A binder for this site on a bacterial PII signal transducing protein has a mixed surface to match: helices where small nonpolar side chains lie among charged ones, bordered by loops. It must cover the nonpolar parts without leaving a charge buried and unpartnered. The binder here is a nanobody, numbered sequentially along its chain rather than by an antibody scheme. All structures and binding outcomes are computed, and none has been checked by experiment.

Target sequence: MTMKEIRAIVRPSRLERLRTELRAIPNFPGVTIFKAEGFTAPAAVDKRTVKDELTDFSDKLMVCVIVEESMVEPIRQAIVAACRTGQIGDGLVWTVDIGEMHRIRDGGAVS

Starting nanobody: DVQLQASGGGSVQAGGSLRLSCVASQNISDIPILGWYRQVPGSQRERVALIIANIPFYAGSVEGRFTISRDNAKNSIYLQMNNLKPEDSAVYYCRALDIDDYWGQGTQVTVSS

At the outset, the nanobody's CDR1 rests on target A78 and A81, its CDR2 covers the patch around target I25 and P74, and its CDR3 meets target R17, E21 and R84. Every mutation is in the nanobody, and each mutant is built from and compared with the parent, the best design so far.

Against the target, the P32T, A53H, F57K mutant is predicted to perform far worse than the parent. No reliable pose emerges. In the parent, P32 touches target A81, A53 lies against target E73, P74 and Q77, and F57 covers target I25, P26, M71 and P74. Lysine seems ill suited to that last, nonpolar patch, but the three effects cannot be separated.

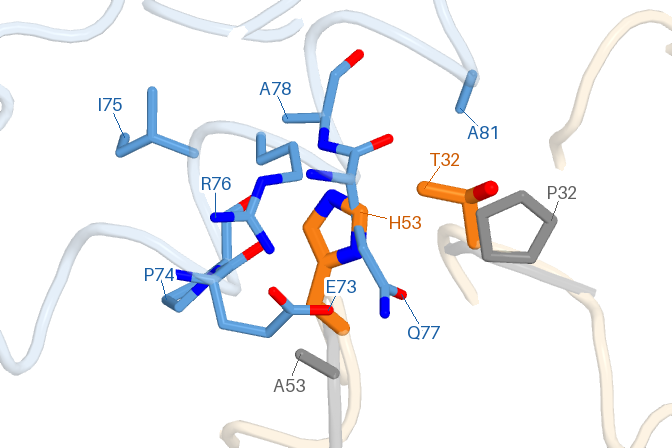
A53H and P32T overlaid on the parent's pose near target P74, Q77 and A81, with old side chains gray, new ones orange and target residues blue. Here and below, any dashes link polar atoms that lie close in one sampled model; the text follows the consensus of the predictions, so the two can differ.

In simulations of the complex, A53H alone binds far less favorably than the parent, again without a settled pose. This mutation is therefore damaging by itself. Alanine's methyl group probably fits against target E73, P74 and Q77 where a ring cannot.

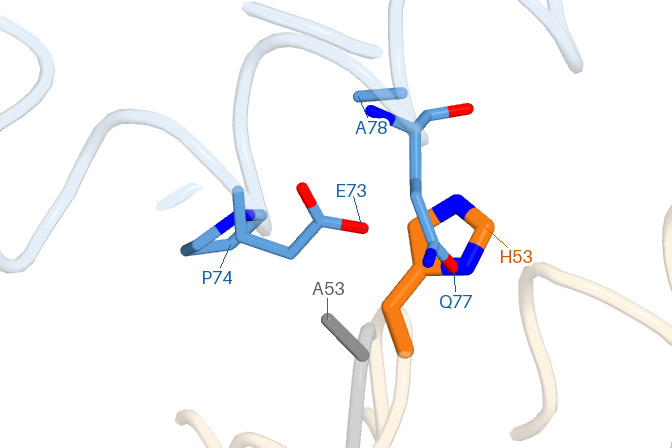
A53H overlaid on the parent's pose beside target E73, P74 and Q77.

With P56L, I99G and D101E together, predicted binding improves. Binder I99 packed on target R84 and T85 and made a backbone hydrogen bond to target R17. G99 instead uses its backbone to bond with target R14 and the backbone of target A81. E101, one methylene longer than the unengaged aspartate, forms a salt bridge with target R17, while position 56 makes no lasting contact either way. Closer backbone approach and a new charge pair are both plausible contributors. This mutant becomes the parent.

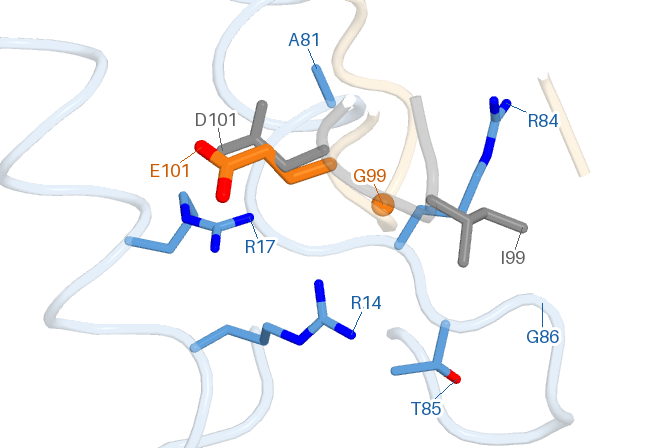
I99G and D101E with target R14, R17, A81 and R84.

The model suggests that G99Y leaves affinity lower than before. Tyrosine packs on target R84, T85 and G86 and bonds through its backbone to target R17, much as isoleucine did, but loses glycine's bonds to target R14 and A81. Those backbone bonds appear to be worth more than the added packing.

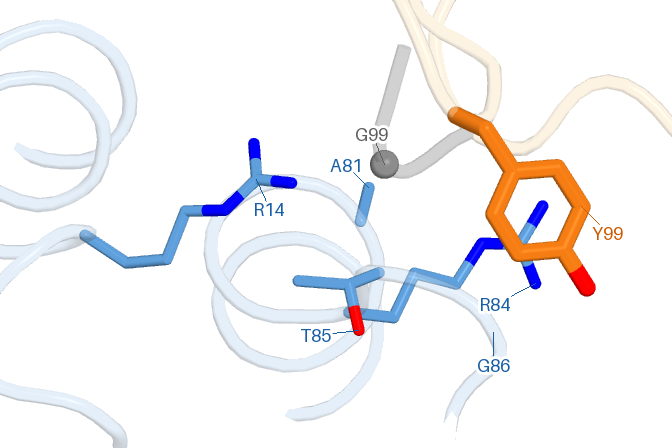
G99Y among target R14, A81, R84, T85 and G86.

For the binder in complex, F57L, L97R, D98T is predicted to be a strongly affinity-reducing change. The mutant cannot be placed with any certainty. It shrinks the ring covering target I25 and M71, puts a positive charge where L97 packed on target R17, E21 and A81, and removes D98's salt bridge to target R84. Any of these could be responsible.

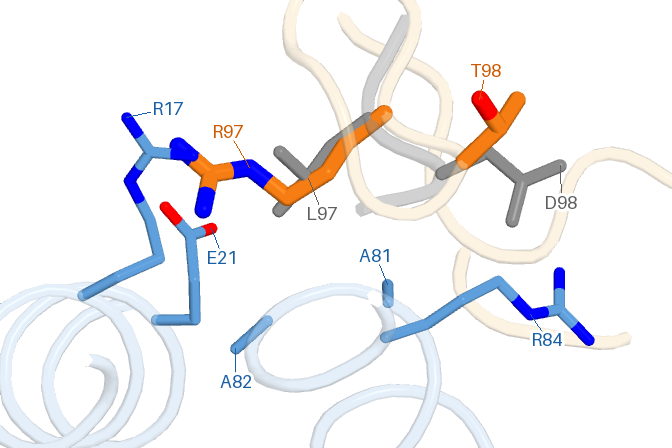
L97R and D98T overlaid on the parent's pose near target R17, E21 and R84.

Modelled engagement of the target by the P32D, Y58D mutant wanes sharply, leaving no trustworthy pose. P32 sat against target Q77 and A81, while Y58 only grazed target P26. Carboxylates are costly to strip of water, which may matter at either position.

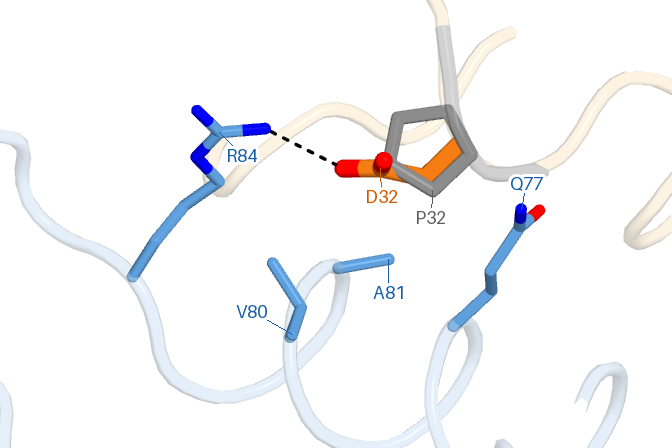
P32D near target Q77, V80, A81 and R84.

The L50R, R95Q, L97F mutant is expected to perform far worse than the parent. Its binding mode is unresolved. It replaces L50's nonpolar contact with target A24 by a charge, gives up R95's salt bridge to target E21 and enlarges residue 97, so no single cause stands out.

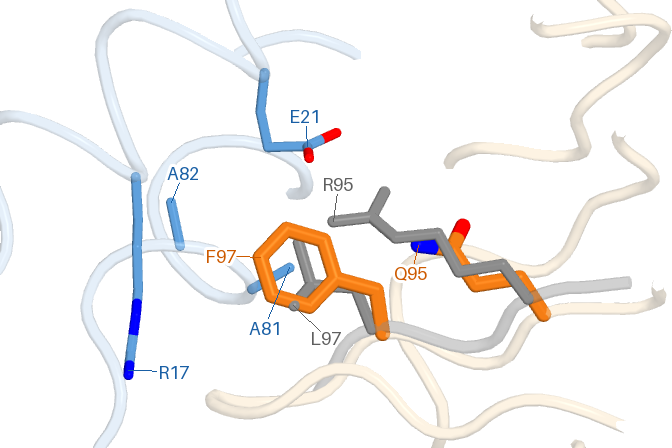
L97F and R95Q beside target R17, E21, A81 and A82.

In simulations, L97E binds far less favorably than the parent and finds no dependable pose. Leucine packed between target R17, E21 and A81. Although glutamate might pair with that arginine, it would also approach target E21 and cover a methyl group with a charge. The spot seems to call for hydrocarbon despite its charged neighbors.

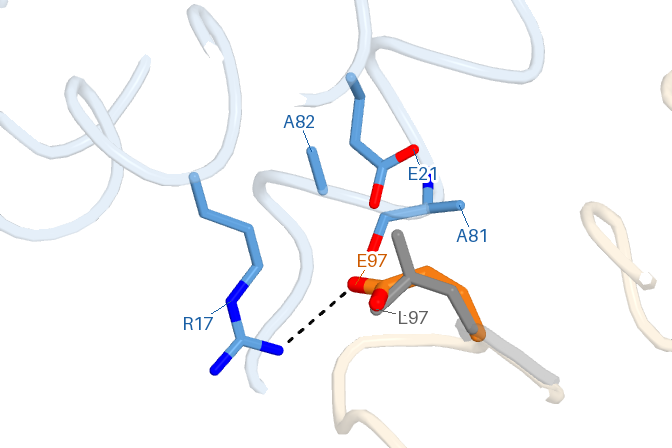
L97E beside target R17, E21, A81 and A82.

With L50V, R95H and L97M, predicted binding worsens greatly. V50 no longer holds target A24, and H95 just brushes target E21, with which arginine formed a salt bridge. M97 keeps target E21 and A81 but trades target R17 for A82. Binder R47 picks up a salt bridge to target E21, yet binder E101 loses its own to target R17. The losses apparently outweigh the gains.

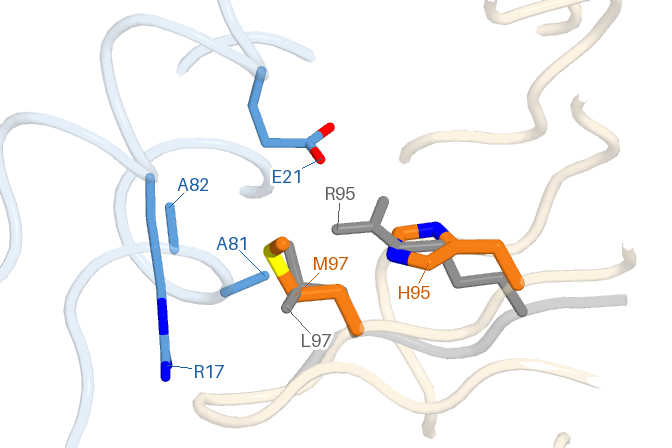
L97M and R95H with target R17, E21, A81 and A82.

The model suggests that E101R leaves affinity far lower than before. It offers no credible arrangement of the complex. The glutamate paired with target R17, so reversing its charge probably turns attraction into repulsion.

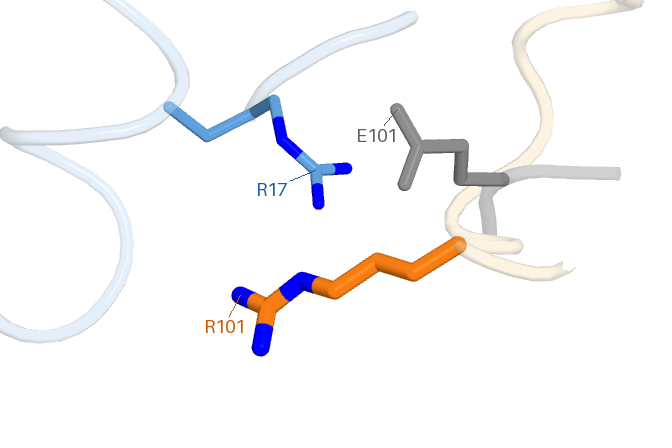
E101R overlaid on the parent's pose next to target R17.

The I33Y, R95L, L97R combination is computed to reduce affinity severely, and its position on the target is uncertain. Tyrosine may crowd target A78 and A81, where I33 packed. Leucine at 95 cannot form a salt bridge with target E21, and moving the arginine to 97 does not rescue this mutant.

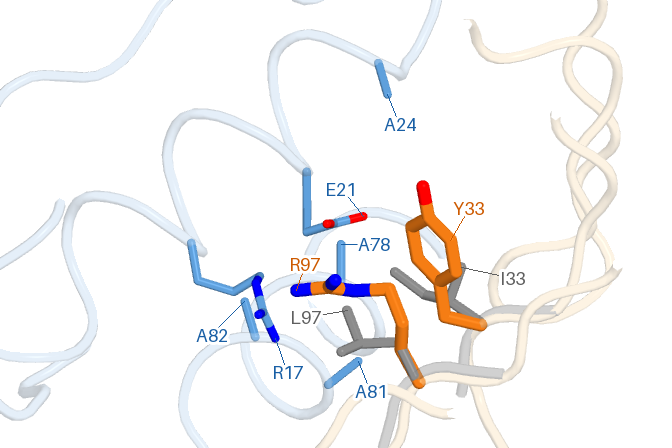
L97R and I33Y overlaid on the parent's pose near target R17, E21, A78 and A81.

Predicted engagement by the L97F mutant weakens. The ring keeps leucine's contacts with target E21 and A81 and adds target A82, but leaves target R17. Elsewhere, binder P32, I33 and R47 lose packing on target Q77, A81 and A24, respectively. Being nonpolar is evidently not enough at 97, where a larger side chain may unseat its neighbors.

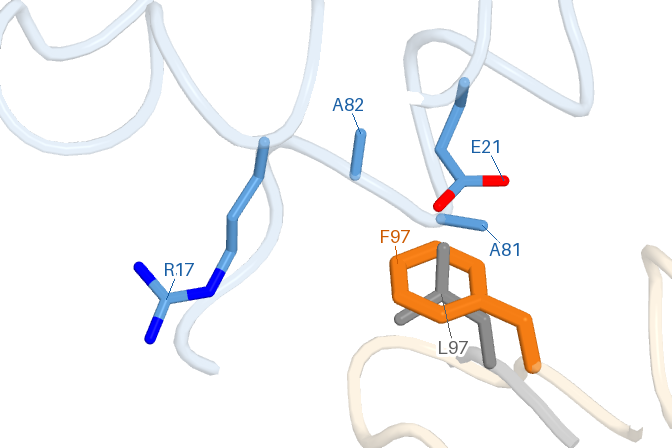
L97F against target R17, E21, A81 and A82.

Against the target, the A53Y, F57W, R95N form is predicted to fare far worse than the parent. No convincing complex results. Tyrosine beside target P74 and Q77 repeats the bulk of A53H, but the larger ring at 57 and the removal of R95's charge partnership with target E21 could also contribute.

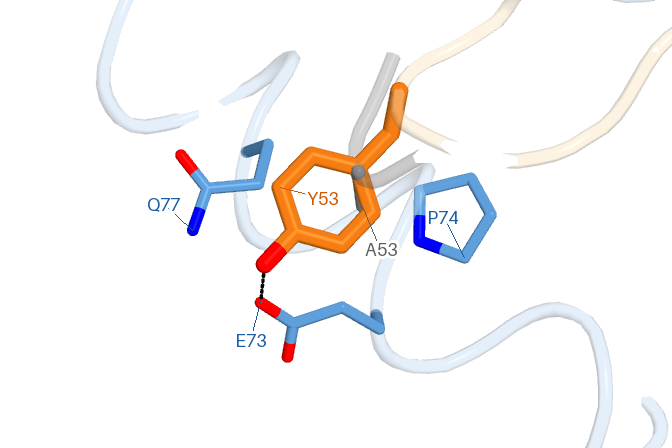
A53Y beside target E73, P74 and Q77.

In the modelled complex, the I52V, E101D mutant binds far less favorably than the parent. Each side chain is one carbon shorter. V52 keeps target P74 but loses target I25, and D101 scarcely reaches target R17, forfeiting the salt bridge. Reach seems to matter, though the loss cannot be divided between the two.

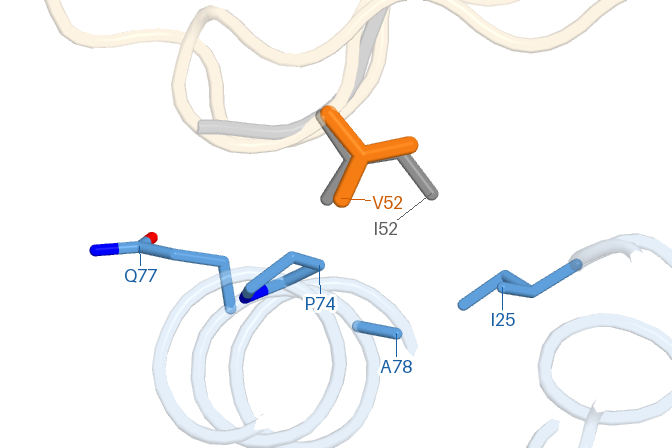
I52V with target I25, P74, Q77 and A78.

With I55V, predicted binding improves. Valine packs on target P74 just as isoleucine did. Binder A53 loses its contact with that proline, and binder E101 moves near the like charge of target E21, so the contacts do not explain the gain. The mutation joins the parent.

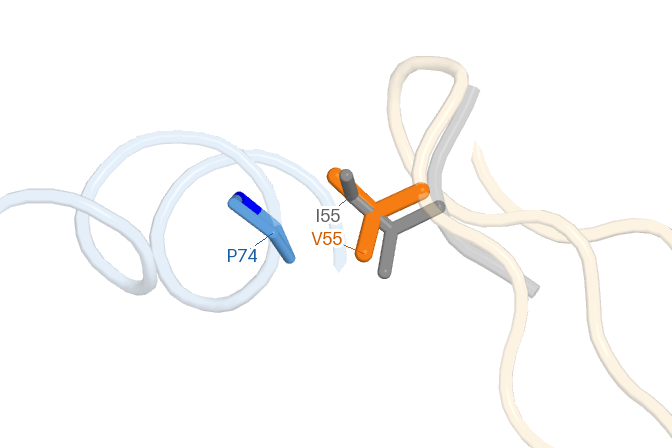
I55V against target P74.

The model suggests that Y58R lowers affinity. Both side chains only skim target P26, but binder R47 stops packing on that proline and binder E101 stops packing on target R17. The effect may be indirect, through the way the nanobody sits.

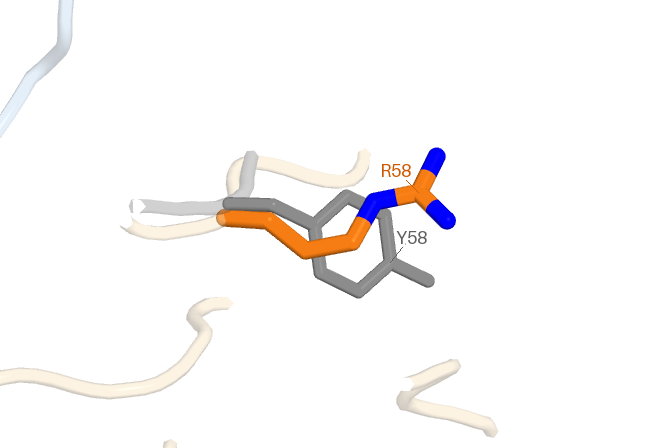
Y58R, with no target residue near enough to be drawn.

For the binder in complex, P32G with N54G is predicted to be an affinity-enhancing change. G32 exchanges proline's packing on target Q77 and A81 for a backbone hydrogen bond to Q77. Unlike proline, glycine has a backbone NH, and it also allows a closer approach. Position 54 has no stable contact before or after. Binder I33 gains target E21, I52 gains target A78 and A53 regains target P74, suggesting that the loops settle more snugly. Both mutations are kept, and neither can be credited alone.

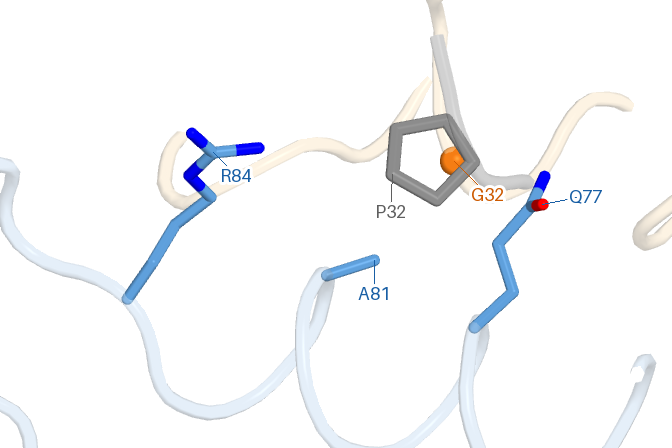
P32G near target Q77, A81 and R84.

This mutant is the best design overall. It carries P32G, N54G, I55V, P56L, I99G and D101E, and is predicted to bind far better than the starting nanobody, with a well-defined interface.

Final nanobody: DVQLQASGGGSVQAGGSLRLSCVASQNISDIGILGWYRQVPGSQRERVALIIAGVLFYAGSVEGRFTISRDNAKNSIYLQMNNLKPEDSAVYYCRALDGDEYWGQGTQVTVSS

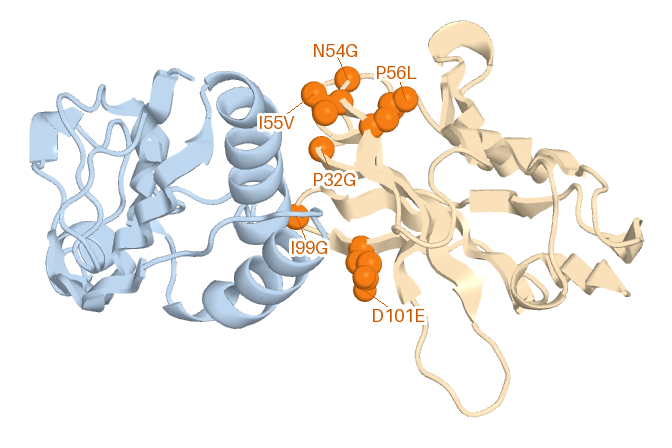
The final complex, with the target pale blue, the binder pale orange and side chains that differ from the start as orange spheres.

For this target, the predictions favor closely fitted nonpolar side chains. Binder I52 and F57 cover the patch around target I25 and P74, with alanine at 53 and valine at 55 alongside. Binder I33 lies on target A78 and A81, L50 and R47 hold target A24, and leucine suits position 97 better than phenylalanine or glutamate.

They also favor charges long enough to meet their partners: binder E101 with target R17, R95 with target E21, and D98 with target R84. Glycine at binder 99, and possibly at 32, lets the backbone form hydrogen bonds to the target. Support for several of these choices comes only from combined mutations. The clearest things to avoid, each predicted to hurt on its own, are a bulky ring at 53, 97 or 99, a negative charge at 97, and arginine at 58 or 101.